The target was a DUF507 domain-containing protein from unclassified Bdellovibrionales.

Target sequence: MTIEVGERLVKAMKISKVQVERLVRNVFESLEGQSIVTYKAPKEKVIQRSIKAVTDNIDEERQIVFAAQKMVDDLEAQNPGAFDRHKMLQMVKKKIAEERKFIL

Starting minibinder: SRERERERERERELREIVRYFRRRKGQMVRQFFRVFTNNYGLSGAPRKFRGIRRLHRKIREVLQEQMLEVIREVLA

Predicted starting complex, target first:
């Protein structure tokens, strides 16, 4: 049960590049349709910069989660049953994110 | 009873996926807004406050709609 739930959540956190590009392009199309924005650079270049910014942010979050999981795994192996894993994971995640100046 | 337990498990999974995508939406809004305010090509620096709020709100609205689509794809 817990493993199955965790696997689907992990898959959801691995949003694909196709999904990211679709999201980004739809935002730009909507903004153009509302006449809210004026492009100062070629539209495709702005779109690619946006895709990269979103993708980099997702990748950094994944790295932080992975690092936190590894630290909690090590702590749990050294002190079996000593703490609430979920609570500890959230605390370590927040600490690592703060150190990297990443907003969770 | 087994069917009921699978239903509760799916409900818990859905709640966690929704929480994840709400956080992800907030991050994407922030990244889009950063691209805009850094003058990578959407509009020149300072716009009226009203225009900036409208941009932020529109980005949130579109991302909300698209995130629902992504959630359906993940759960399919």
């Amino acid at each position: 049960m817990t493993i199955e739930v965790g696997e689907r959540l992990v898959k959801a956190m691995k949003i694909s590049k196709v999904q990211v590009e679709r999201l980004v392009r739809n935002v730009f199309e909507s903004l153009e349709g509302q006449s809210i924005v004026t492009y100062k650079a070629p539209k495709e270049k702005v779109i690619q910069r946006s895709i990269k910014a979103v993708t980099d942010n997702i990748d950094e979050e994944r790295q932080i989660v992975f690092a936190a999981q590894k630290m909690v795994d090590d702590l749990e192996a050294q002190n079996p049953g000593a703490f609430d894993r979920h609570k500890m994971l959230q605390m370590v995640k927040k600490k690592i994110a703060e150190e990297r100046k990443f907003i969770l | 009873s087994r069917e009921r337990e699978r239903e509760r498990e799916r409900e818990r999974e859905l709640r966690e996926i929704v929480r994840y995508f709400r956080r992800r939406k907030g991050q994407m809004v922030r990244q889009f807004f950063r691209v805009f305010t850094n003058n990578y090509g959407l509009s020149g620096a300072p716009r009226k406050f009203r225009g900036i709020r409208r941009l932020h709100r529109k980005i949130r609205e579109v991302l909300q709609e698209q995130m629902l689509e992504v959630i359906r794809e993940v759960l399919a």

All structures and binding effects here were predicted, not measured, and could be wrong.

The first variant carried the binder mutations E5D/E9R/Q27S/V74T, and the predicted verdict was destabilizing for binding. It had no reliable pose. In the starting design, binder Q27 hydrogen-bonded to target N57 and the backbone of target I103, a span serine may be too short to cover. Binder E9 and V74 had touched target M1 and A12, so the cause could lie there too.

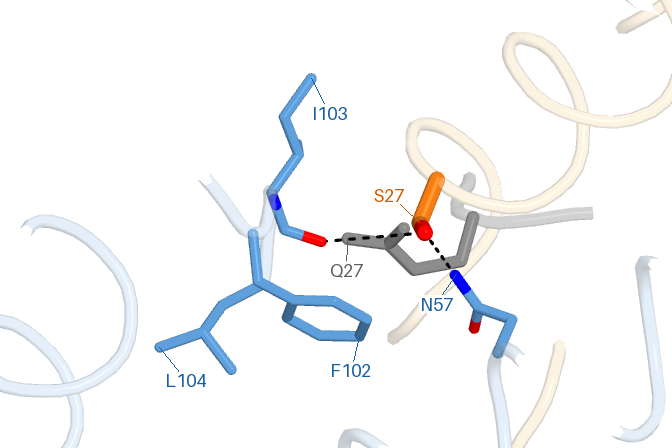
Q27S near target N57 and I103, with the old side chain gray, the new one orange and target residues blue. Throughout, dashed lines are the polar contacts of just the one model drawn; the text follows the consensus of the predictions, so the two can differ.

The R23A/M28Y/F32D/L63T variant was expected to bind far less tightly than the running best, still the starting design. Its placement was uncertain. Binder F32 had rested against target V24, V27 and F28, a greasy patch where aspartate would be costly to bury. Alanine also removed the charge behind binder R23's salt bridge to target E61.

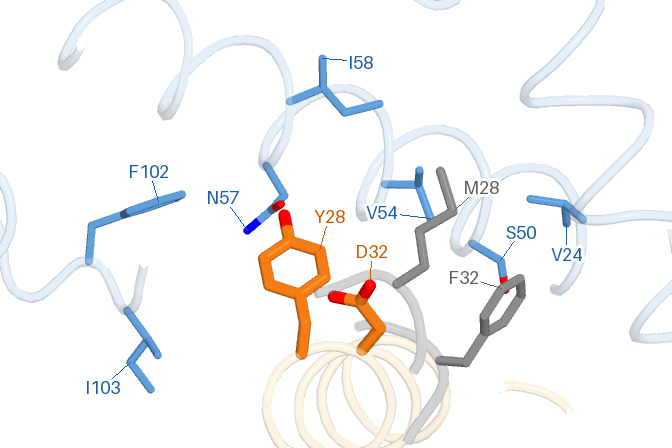
F32D and M28Y, laid onto the earlier pose, near target V24, S50 and V54.

E16I/Q27N/Q31P/G41L probably bound worse, by prediction, and did not dock convincingly. Binder Q31 had lain against target A53 and N57 from the first helix, which proline could distort. Shortening binder Q27 may also have strained its hydrogen bonds.

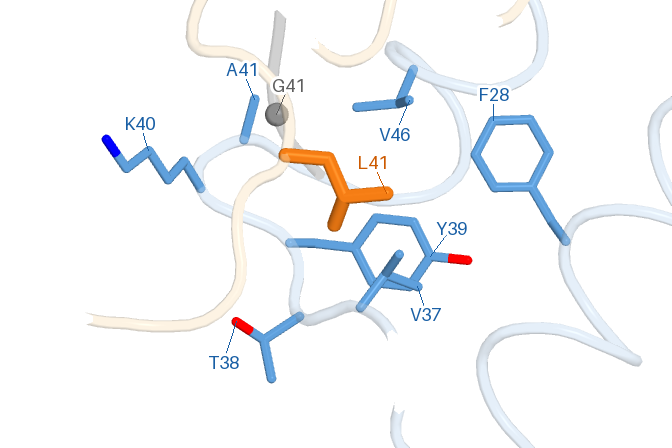
G41L near target K40, A41 and V46.

For E5K/R23A/M28L/R30D, the computed verdict was destabilizing, with no dependable complex. The salt bridge to target E61 was again impossible. Binder M28 had contacted target L23 and V54, and binder R30 had leaned on target I103, a contact that short, charged aspartate might not replace.

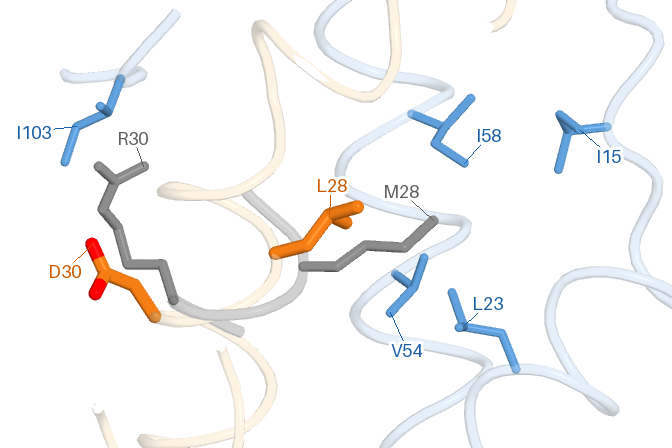
M28L and R30D near target L23, V54 and I103.

The G41L/K58V/Q66D/E73A variant was predicted to bind less tightly than the running best, and its pose was unresolved. Binder E73 had formed a hydrogen bond to target Q19 and a salt bridge to target R22, neither open to alanine's side chain. Binder K58 and Q66, which had met target I36 and N26, were shortened as well.

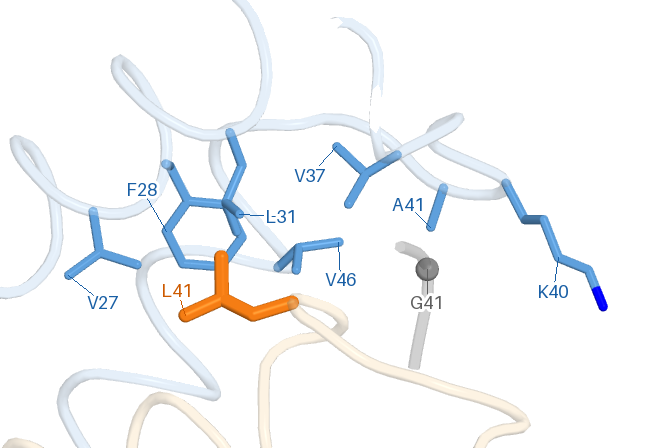
G41L, laid onto the earlier pose, near target V37, K40 and A41.

R12Q/G41D/S43P/V62F likely bound worse in the model, which found no trustworthy pose. Binder G41 and S43 had made backbone hydrogen bonds with target K40 and T38. Proline lacks an amide hydrogen and could have upset that pairing, while phenylalanine may have crowded binder position 62 against target V27 and S30.

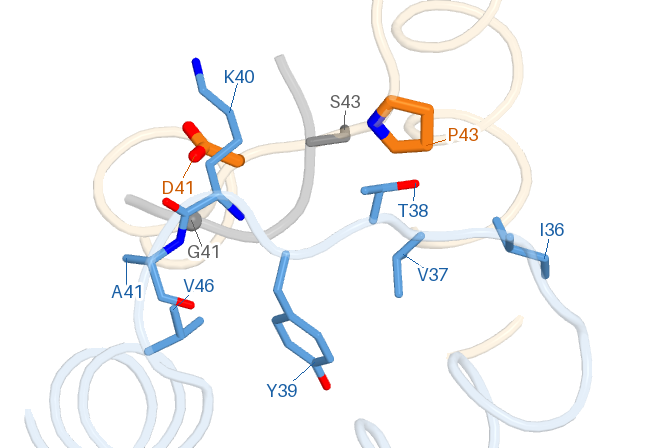
G41D and S43P, laid onto the earlier pose, near target T38, Y39 and K40.

The change R12Y/I17M/G41I/Q66V was computed to destabilize binding and left the binding mode unclear. Binder R12 and I17 had only grazed the target. Binder Q66, however, had hydrogen-bonded to target N26, which a valine side chain cannot do.

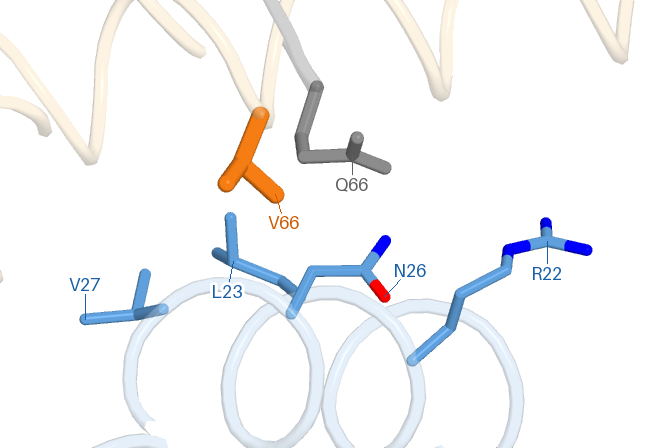
Q66V near target L23 and N26.

The E16W/Y20L/R47N/V70L variant was expected to hold the target less tightly than the running best. No pose was convincing. Binder Y20 had touched target M13 and hydrogen-bonded to its backbone, and leucine offered no hydroxyl. Tryptophan may also have been too bulky where binder E16 met target L9.

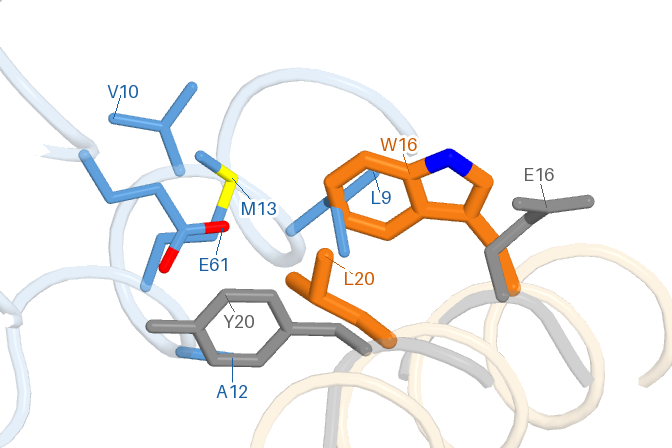
E16W and Y20L, laid onto the earlier pose, near target L9 and M13.

Q27Y probably bound worse, according to the prediction. This mutation alone was enough to lose a reliable pose. Glutamine's amide can both donate and accept hydrogen bonds, and the rigid ring presumably could not reproduce its links to target N57 and I103.

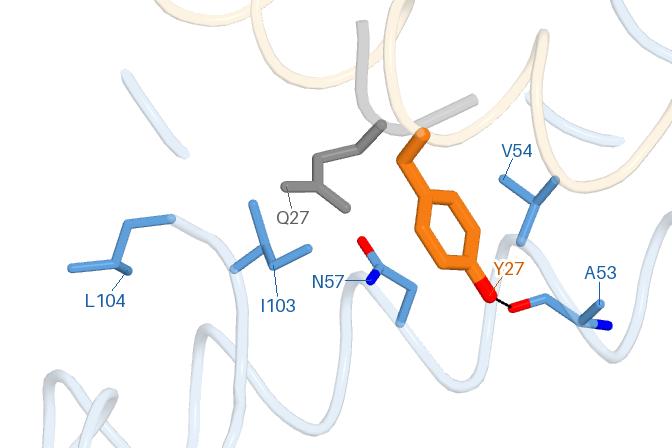
Q27Y near target N57, I103 and L104.

With G51A/K58Y/L63Y/Q66W, the predicted effect was destabilizing and the docking uncertain. Large aromatics replaced residues on the binder's second helix that had fitted against target L23, N26, V27, Q34 and I36. Crowding was a plausible cause.

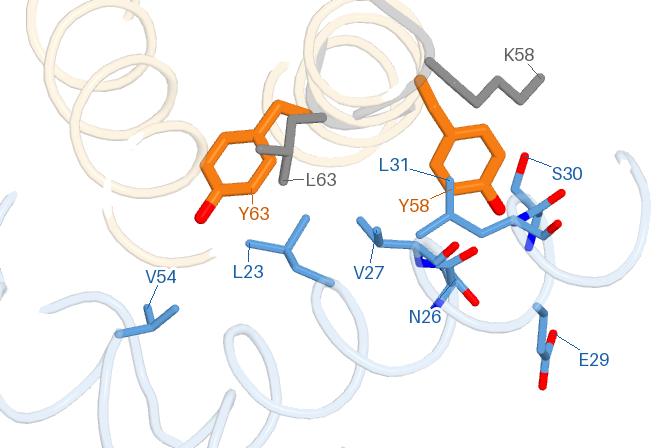
K58Y and L63Y, laid onto the earlier pose, near target L23, V27 and S30.

The Y20F/R23M/F32L/Q66R variant was modelled as binding less tightly than the running best, without a settled pose. It removed binder Y20's hydroxyl and the positive charge facing target E61. It also reshaped the contacts with target V27 and N26, so no single loss could be blamed.

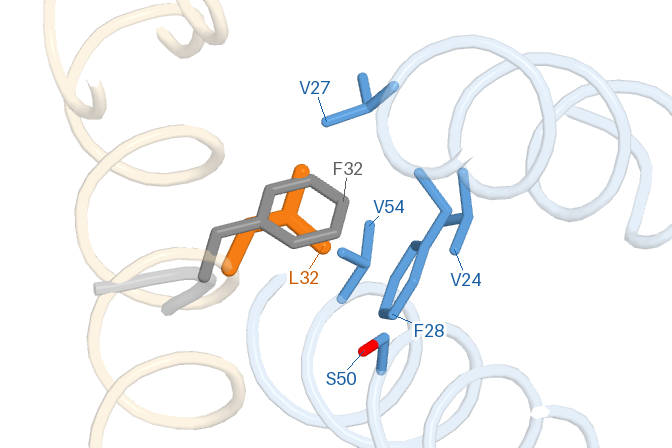
F32L near target V24, V27 and F28.

Q27N/F32Y/R54M/Q66S likely bound worse in the calculation, and could not be placed with confidence. The shorter side chains at binder 27 and 66 may have fallen short of target N57 and N26. Tyrosine at binder 32 also brought a hydroxyl toward a largely nonpolar patch.

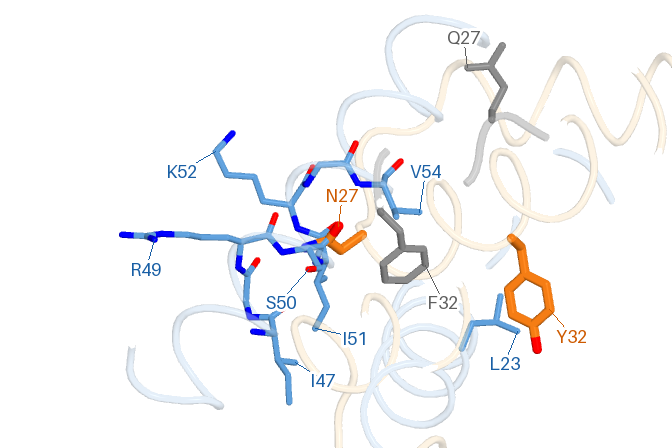
F32Y and Q27N, laid onto the earlier pose, near target S50, A53 and V54.

For V62S, the predicted verdict was stabilizing, and it became the running best. Serine kept valine's contact with target V27 but lost that with target S30. Binder E13, F36 and V70 gained contacts with target L9, V37 and I15, while binder Y40 lost a backbone hydrogen bond to target R49. A smaller residue may have let the helices settle differently, though the local contacts did not explain the gain.

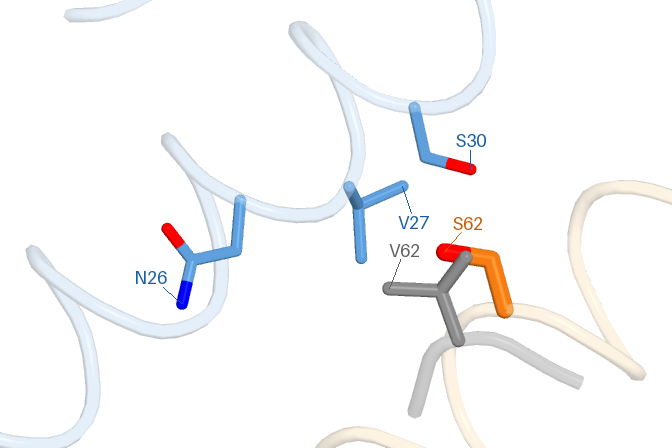
V62S near target N26, V27 and S30.

The F21Y/F32I/L42V/L55I variant was expected to bind far more tightly than the running best, and replaced it. Binder F21 had only brushed target M13 and I15, whereas tyrosine lay against target A12 and I15 and hydrogen-bonded to the A12 backbone. Binder I55 met target I36 and V37, where leucine had skimmed I36. These gains plausibly outweighed the losses: binder I32 kept only target V27, and binder V42 lost leucine's contacts with target Y39 and V46. No mutation could be credited alone.

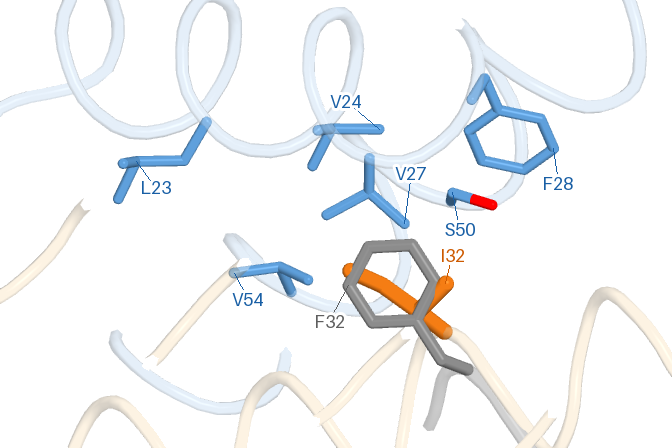
F32I near target V24, V27 and F28.

V35T/F36L/Y40F/L63Y probably bound worse, as modelled, and was dropped. Leucine at binder 36 kept target F28 and V37 but lost L31 and Y39, while tyrosine at binder 63 traded target V27 for L23. The pose shifted, separating binder E13 and I17 from target L9 and breaking binder Y20's hydrogen bond to target M13. New hydrogen bonds to target N57 and E61 apparently did not compensate.

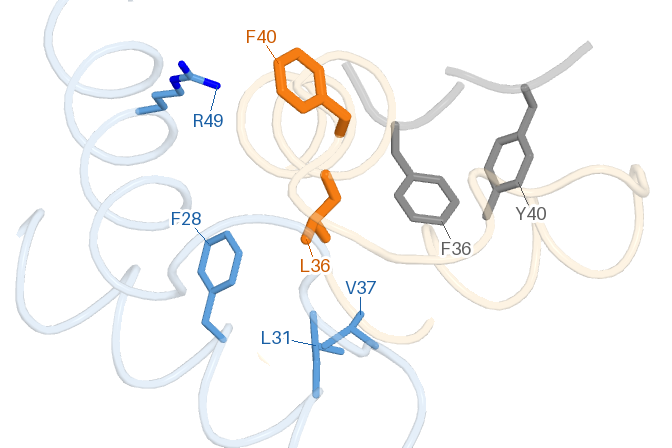
Y40F and F36L near target F28, V37 and R49, with the old binder laid onto the new pose.

The change F36A/G41L/S43E/P46D was computed to stabilize binding and became the running best. Binder A36 retained only target F28, but the binder loop engaged more closely. In place of a glancing glycine, binder L41 made backbone hydrogen bonds with target K40 and A41 and leaned on target R49. Binder E43 paired with the backbone of target T38 and touched target K40, where serine had by then held no steady contact. Binder D46 stayed clear. Loop pairing may explain the gain, although G41L had also appeared in losing combinations.

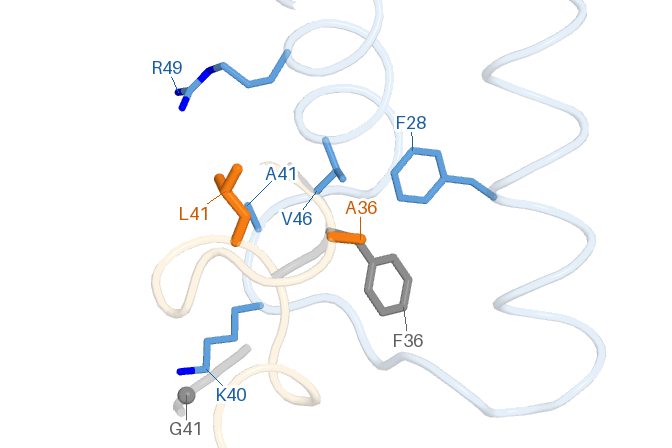
G41L and F36A near target F28, K40 and R49, with the old binder laid onto the new pose.

The R10K/I17V/Q27D/I55Q variant was predicted to bind far less tightly than the running best, and was discarded. The pose moved, and aspartate at binder 27 lost the hydrogen bonds to target N57 and I103, perhaps because it is shorter and cannot donate them. Binder V17 lost target L9 and A12, and binder Q55 lost target V37, thinning the nonpolar contact too.

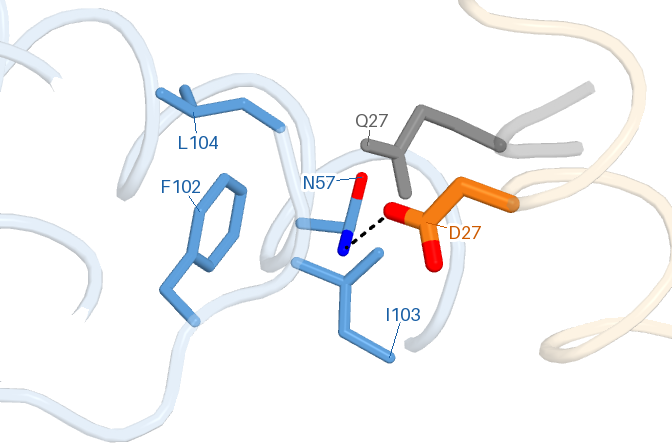
Q27D near target N57 and I103.

M67L probably bound about equally, by prediction, and was not kept. Leucine touched target L23 as methionine had, although binder L63 lost its own contact there. Either nonpolar side chain seemed adequate.

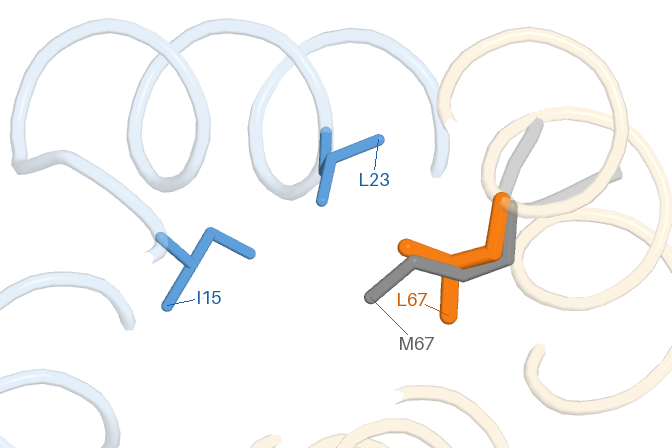
M67L near target I15 and L23.

The best design overall combined V62S, F21Y/F32I/L42V/L55I and F36A/G41L/S43E/P46D. It had a confidently modelled interface and was predicted to bind far better than the start.

Final sequence: SRERERERERERELREIVRYYRRRKGQMVRQIFRVATNNYLVEGADRKFRGIRRIHRKIRESLQEQMLEVIREVLA

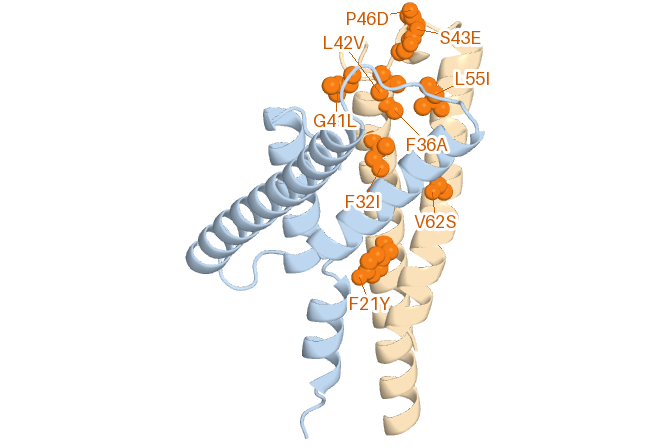
The final complex, with the target pale blue, the binder pale orange and side chains that differ from the start as orange spheres.

The predictions favored nonpolar side chains at binder 28, 32, 59, 63 and 67 over target L23, V24, V27, F28, L31 and V54, with a small serine at binder 62. Binder I17 covered target L9 and A12, and binder I55 covered target I36 and V37. Around this core, they favored tyrosines at binder 20 and 21 bonding to the target backbone at A12, M13 and I15, and arginines at binder 23 and 24 facing target E61. Glutamines at binder 27 and 66 reached target N57, I103 and N26, and the binder loop paired with the backbone of target T38, K40 and A41.

Replacing binder Q27 was the clearest thing to avoid, since every variant that did so was predicted to be worse, including a single mutation. Charge at binder 32, proline at binder 31 or 43, and aromatics at binder 58, 62, 63 or 66 also looked unfavorable, though these were tested only alongside other mutations.